This site asks a binder to cover scattered nonpolar side chains while also accommodating the polar groups between them. It is made largely of loops, where leucines, prolines and a valine lie among histidines, asparagines, arginines and exposed backbone. The target was 2-amino-4-hydroxy-6-hydroxymethyldihydropteridine pyrophosphokinase, a folate-pathway enzyme, from an unclassified Bacteroidota organism.

Target sequence, possibly one domain of the protein: MERVCLMLGSNLGDRNYLISKAIVLIEEQVGVNLKTSSIFLTAPWGTNNPLPYLNLALSLSTDKNAEEVLNQILSIEKELGRSRDGSLNAPRTIDIDIIFYGKQILNTAKLTLPHPRMHLRRFVLQPLSEIEPDFMHPVLNLSVAELLNNCNDNLAVSLLEISS

Starting design, a 91-residue minibinder: NILEELLKELEKVFRKAIKKGDPEEALEAMTKELYKQHAKMVEKKEKDMSEEEAEKYDELTRKIYLHLQKNKDEKKILEFFEKMKKEYLGQ

Here is the predicted structure of the unmutated complex.
Amino acid sequence: MERVCLMLGSNLGDRNYLISKAIVLIEEQVGVNLKTSSIFLTAPWGTNNPLPYLNLALSLSTDKNAEEVLNQILSIEKELGRSRDGSLNAPRTIDIDIIFYGKQILNTAKLTLPHPRMHLRRFVLQPLSEIEPDFMHPVLNLSVAELLNNCNDNLAVSLLEISS
Amino acid sequence: NILEELLKELEKVFRKAIKKGDPEEALEAMTKELYKQHAKMVEKKEKDMSEEEAEKYDELTRKIYLHLQKNKDEKKILEFFEKMKKEYLGQ
């Protein structure tokens, strides 16, 4: 089995419910031994949509390969996306990104692992550091905690909910 | 020389990416090139790379990442590449 790190985000609809439902589907369809972070709030980023993102990091163990994990999370996103109300450029309901798949390094048209922007994003590193602070980036040779300490992202990230 | 190839290819990718004017896209392109170069290093390490050479490669990779994370100015980044060539390649 491989240890996988995911980032869940939602900025439309019942965001807490969508994140909670995604966690359930991931446990049913993707893997076992889940760890979940607290939910963090990211201030709205200068767009037409003023809704803030809720972000949660999730880690799990799986016997699925990286492509199978990708296909399954895309299926989950599609299932949860059908409740859109938007008459304008509405925000997406749920996003699930693969941050790490074990120590695998992959750079294909479909999938880049580790995620190529994670080390630039406080909204990724802060939640992930709660559950996997010692996880090593296989190329950068820095832990998640070290990546967070060196992160230069100024986007405000705050705790929405105390860890369950 | 694997350190020379790393610095050469990263500078090449950076120069191409900075012309587009988006620093975040430049950092992403640099990250993807680091992944490509790492695959080459791993293959070479198993064949004929010393532990000392591997440690220098890892050290250089960390310095590049840390510098690019904190500096988005083209002039400072190009000066950094020249500094690394001098320090690691004697140029």

All structures and binding outcomes below were computed, and none was measured. Residues numbered above 100 belong to the target, and the rest to the binder. At the start, binder helix 2 lay across the target from I105 to R121, while helix 3 covered H119, L120 and the stretch from L140 to N150. Each mutant was made from and compared with the template, meaning the best design up to that point.

Judged against the template, the Y35T mutant had a looser predicted hold on the target. Y35, on helix 2, had packed against the target's I105, T112, L113, P114, H137 and V139, with hydrogen bonds to H137 and the P114 backbone. Threonine is probably too short to span these partners, and the mutant could not be placed with confidence.

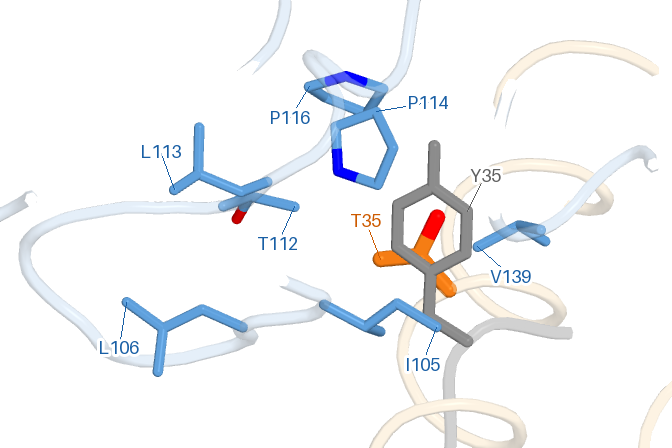
Y35T beside target I105, T112, P114 and V139, with the old side chain gray, the new one orange and target residues blue. Only one of the repeated predictions is pictured each time, with dashes for its possible hydrogen bonds; only those that persist from model to model count as bonds in the text.

In terms of modelled binding, H38F was a step backward. H38, further along helix 2, had rested on the target's I105 and V139. Phenylalanine might suit such nonpolar neighbors, but no reliable pose emerged, possibly because its larger ring crowded them.

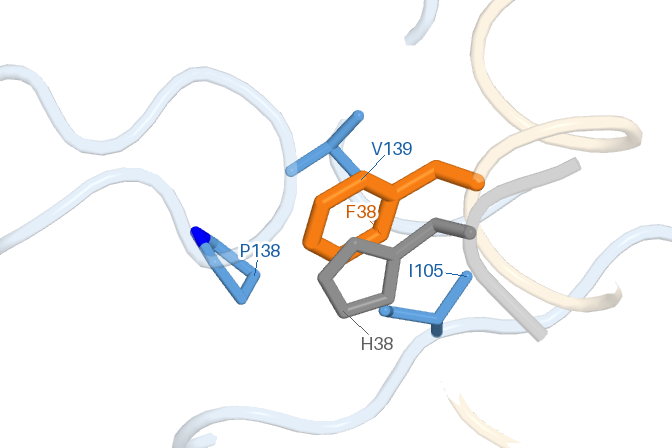
H38F with target I105, P138 and V139.

With K32S included, the binder was expected to underperform the template. K32 on helix 2 had made a backbone hydrogen bond with the target's N107 and packed on T112 and P116. Serine lacks the long aliphatic stem that probably supplied this packing, and the binding mode became uncertain.

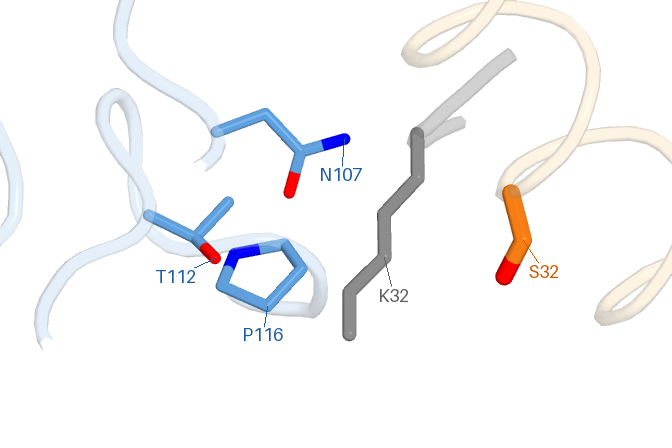
K32S with target N107, T112 and P116.

For H38T+T61V, the prediction was improved binding, and this mutant became the template. T38 kept contact with the target's V139 but left I105. On helix 3, T61 had only grazed V139, whereas V61 packed on both V139 and L140. Exchanging a hydroxyl for a methyl plausibly suits that greasy patch, though neither replacement was tested alone. Elsewhere, L34 reached V139, Q69 gained a backbone hydrogen bond with N152, and Y35 moved its backbone partner from P114 to H115.

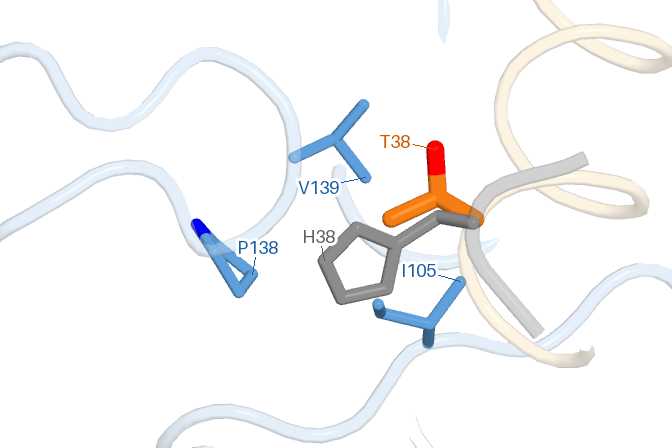
H38T with target I105, P138 and V139.

After K32R+R62I, predicted binding deteriorated sharply. K32 had been lying against the target's N107 and T112, and R62 on helix 3 had hydrogen-bonded to the N141 backbone. Isoleucine cannot make that side-chain bond, and arginine brings a bulkier tip to position 32. Either could explain why no dependable complex was obtained.

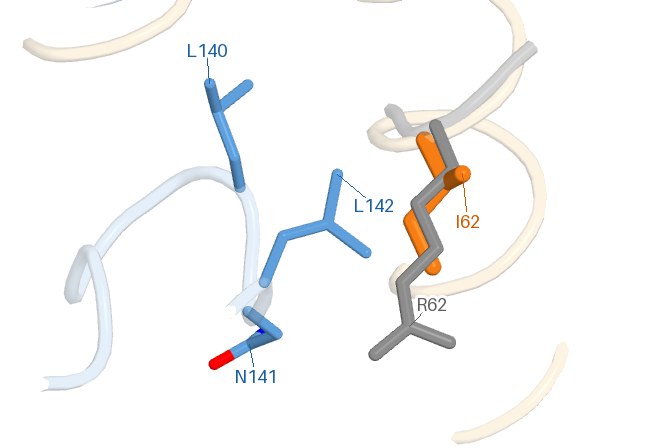
R62I, laid onto the earlier design's pose, with target L140, N141 and L142.

The Q69K mutant showed diminished binding in the model. On helix 3, lysine retained the backbone hydrogen bond with the target's N152 but lost the bond glutamine had made to the N150 backbone. K32 also slipped off T112, and V61 off L140. A charge may be poorly accommodated here, close to the target's L120.

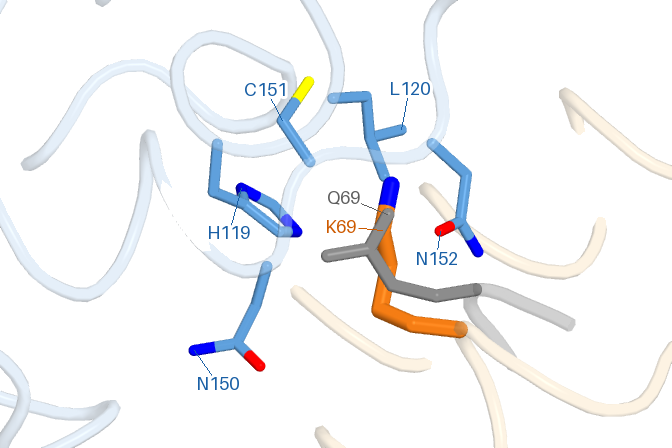
Q69K with target H119, L120, N150 and N152.

Relative to the template, the computed grip of K32Q+Q69K was far looser. No trustworthy pose remained to show whether the former contacts with the target's N107, T112, N150 and N152 survived. Since Q69K alone had cost less, K32Q probably added to the damage, although glutamine is also fairly long.

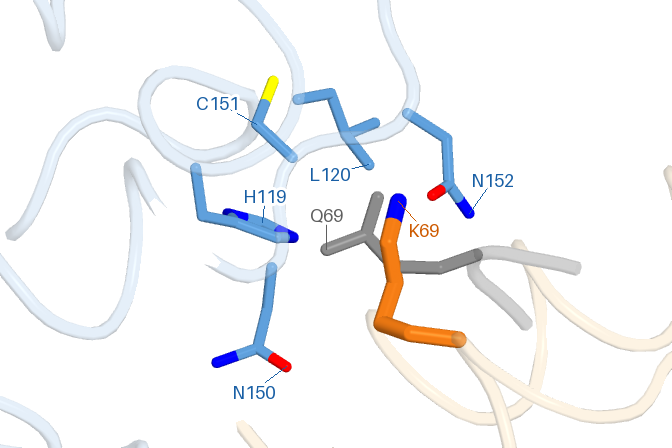
Q69K, from the double mutant, with target H119, L120, N150 and N152.

For predicted binding, Y35F was a large step backward. Phenylalanine keeps the ring and removes only the hydroxyl, with which Y35 had bonded to the target's H137 and the H115 backbone. The model no longer settled on a pose, suggesting that the ring was not enough and that these polar groups needed a partner.

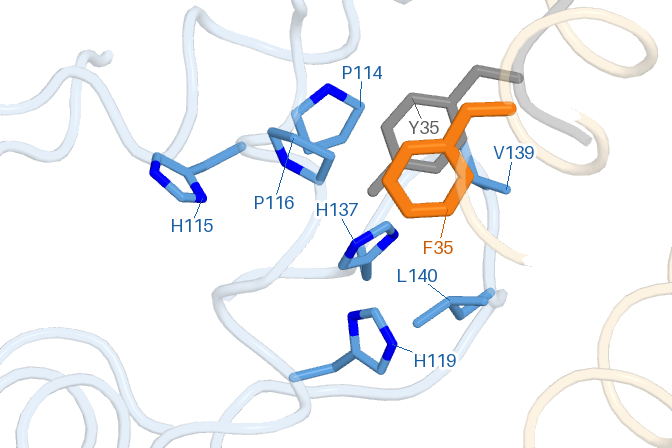
Y35F with target P114, H115, P116, H137 and V139.

Carrying K32L+Y35I, the binder was predicted to fall short of the template. L32 lost the bond with the target's N107 and only brushed T112 and P116. I35 packed on T112, P116 and V139, but lacked tyrosine's hydrogen bonds and its reach to I105, L113, P114 and H137. E28 and T31 also left P116, and new contacts with L120 and N141 apparently did not compensate. The contacts do not explain why this pair fared less badly than Y35F.

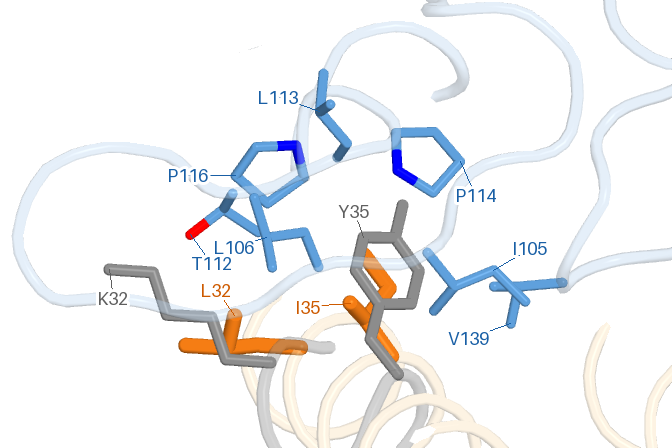
Y35I and K32L with target I105, T112, P114, P116 and V139.

The computed verdict on T38M+Q69D was greatly weakened binding. T38 had packed on the target's V139, and Q69 had bonded with N150 and N152. Methionine needs more room, while aspartate is shorter than glutamine and cannot donate a side-chain bond to a backbone carbonyl. The pose was unresolved, and the two effects could not be separated.

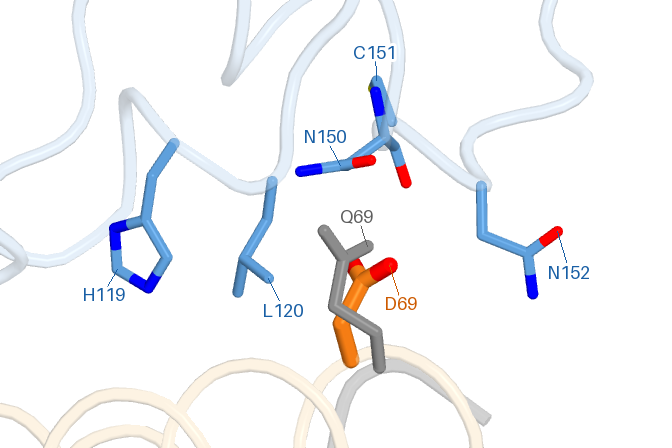
Q69D, laid onto the earlier design's pose, with target H119, L120, N150 and N152.

Modelled binding declined after L34I+L66Q. On helix 2, I34 only skimmed the target's V139, where leucine had packed. On helix 3, Q66 gave up leucine's contact with N150 and found no lasting substitute. The D58 bond to N141 and the packing of V61 on L140 and K32 on N107 also disappeared, consistent with a generally looser fit.

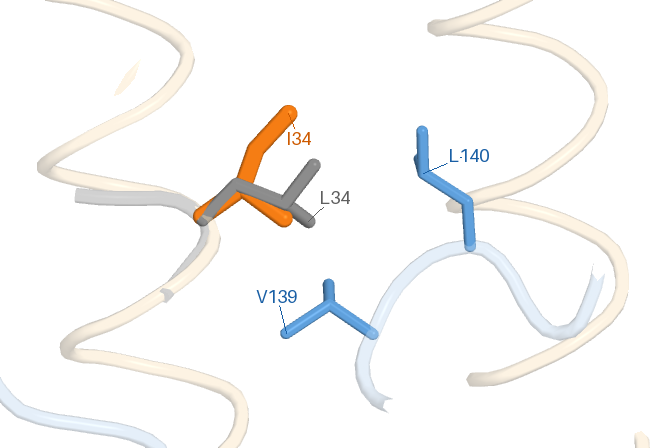
L34I with target V139 and L140.

The Y65K+Q69Y mutant had much diminished predicted binding and no credible pose. Y65 on helix 3 had covered the target's H119, L140, L142 and L147. Lysine offers that largely nonpolar surface a thin, charged chain in place of a broad ring. Tyrosine at 69 may also have disturbed the bonds with N150 and N152.

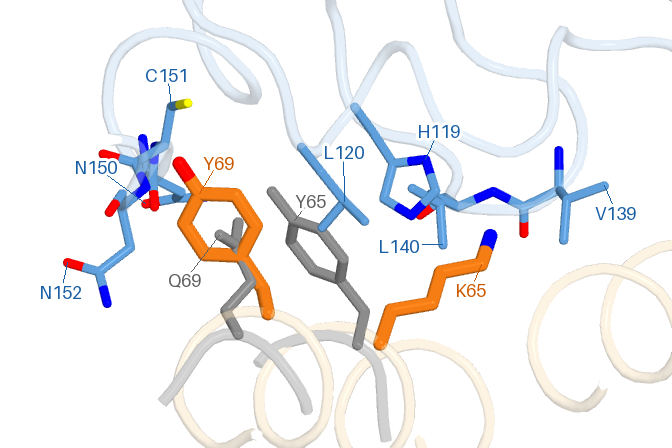
Y65K and Q69Y, laid onto the earlier design's pose, with target H119, L120, L140, N150 and N152.

Compared with the template, K70L was expected to hold the target far more loosely. K70 on helix 3 had made only glancing contact with the target's N152, yet the mutant could not be positioned reliably. The contacts do not account for so large an effect.

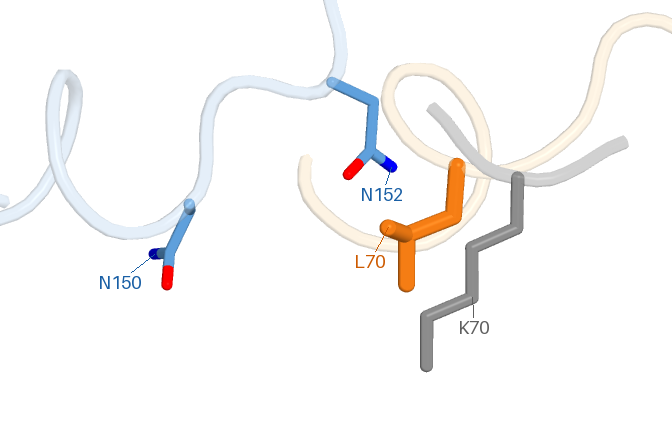
K70L with target N150 and N152.

As for computed binding, K32E+E33L was a setback. E32 lost lysine's contacts with the target's N107 and T112, while its helix 2 neighbor at 33 had no persistent target contact before or after. Y65 gained a bond to the H119 backbone and L66 reached L142, but E28 left P116 and Y35 left I105. Position 32 is the likelier cause, though it was not isolated.

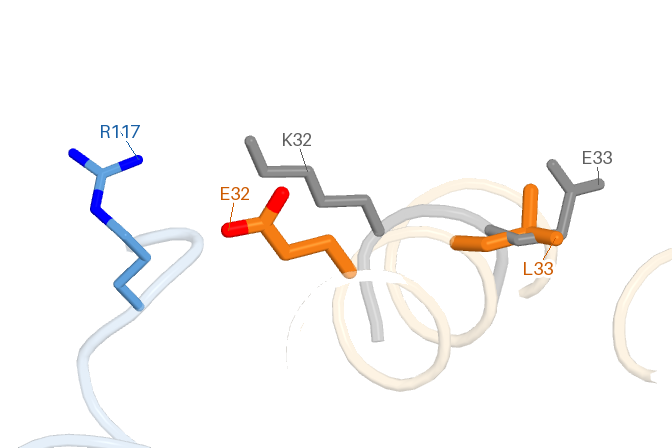
K32E and E33L near target R117, with the old binder laid onto the new pose.

With Q69M in place, the binder was predicted to outbind the template, and the replacement was carried forward. Methionine gave up the bond to the target's N150 backbone, kept the backbone bond with N152 and packed on L120. Y35 also regained its bond to the P114 backbone. Lysine had lost the same N150 bond without gaining L120, so a flexible, uncharged chain covering that leucine seems the useful feature.

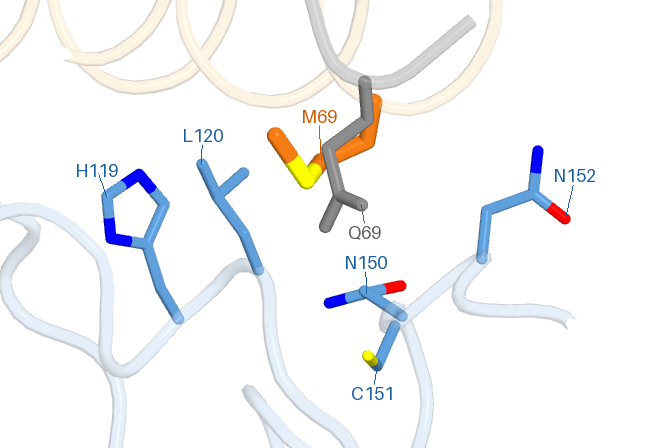
Q69M with target H119, L120, N150 and N152.

The prediction for Y65L was much weaker binding. Leucine packed on the target's V139 and L140 but abandoned H119, L142, L147 and N150. M69 picked up L147 and N150, yet on the other helix Y35 lost P116 and its bonds to the target backbone. Hydrophobicity alone appeared insufficient, and the broad ring may have helped seat both helices.

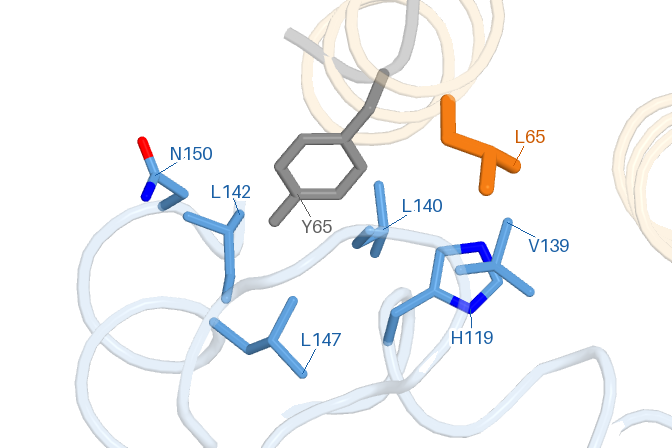
Y65L with target H119, V139, L140, L142, L147 and N150.

Predicted binding improved greatly after L34M+D58R, which became the template. M34 packed on the target's L140, where leucine had touched V139. On helix 3, R58 exchanged aspartate's hydrogen bond to N141 for packing against that residue, and R62 now packed there too. The longer side chains may have enclosed this loop more fully, but the credit belongs to the pair.

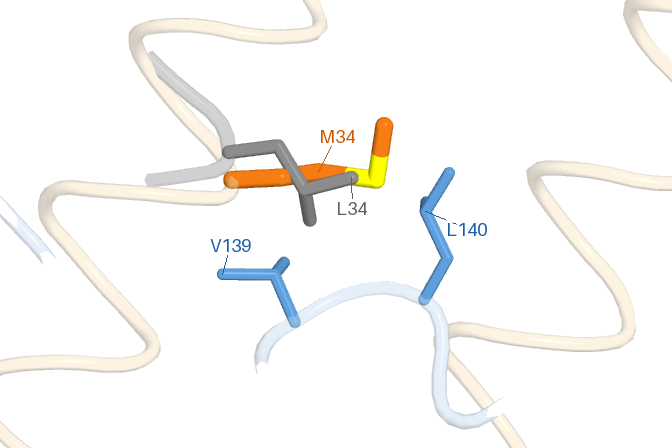
L34M with target V139 and L140.

The T31S+I77V mutant showed reduced binding in the calculation. On helix 2, S31 kept threonine's hydrogen bond to the target's H119 and its packing on P116, and added a bond to the P116 backbone, but no longer packed on H119. Position 77 on helix 4 had no stable target contact in either form. Each replacement removed a carbon, so the cost could lie at the interface or within the binder.

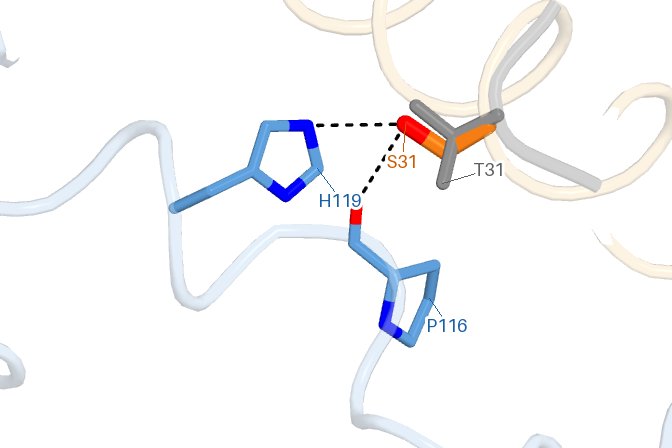
T31S with target P116 and H119.

The best design overall carried L34M+H38T+D58R+T61V+Q69M. It had a confidently modelled interface and was predicted to bind far better than the start.

Final sequence: NILEELLKELEKVFRKAIKKGDPEEALEAMTKEMYKQTAKMVEKKEKDMSEEEAEKYRELVRKIYLHLMKNKDEKKILEFFEKMKKEYLGQ

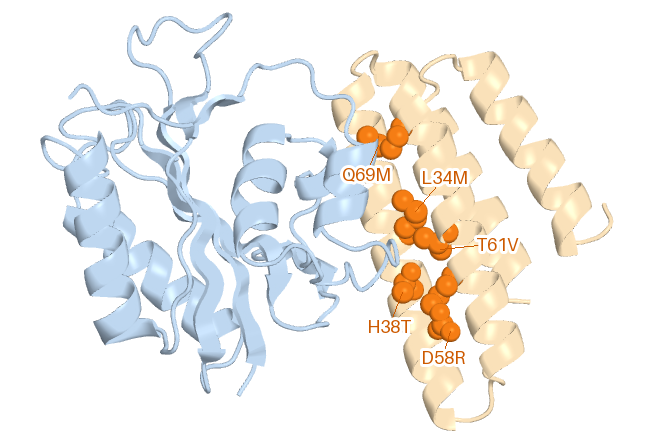
The final complex, with the target pale blue, the binder pale orange and side chains that differ from the start as orange spheres.

The predictions favored a binder built around two tyrosines. Y35 supplied a ring for the surface around the target's P114 and V139, and a hydroxyl for H137 and the nearby backbone, while Y65 spread over H119, L140, L142 and L147. Around them, the favored design had flexible methionine at 69 against L120, small T38 and V61 against V139, and long M34, R58 and R62 along L140 to L142. It retained K32 beside N107 and T112 and T31 against P116 and H119. E24 and E28, which were never varied, formed salt bridges with the target's R117 and, for E24, R121.

The predictions argued against shrinking either tyrosine, removing the hydroxyl at 35, placing a bulky side chain at 38 or a charge at 69, and replacing K32, although several of these lessons rest partly on double mutants. They also favored keeping K70, despite how little of the target it touched.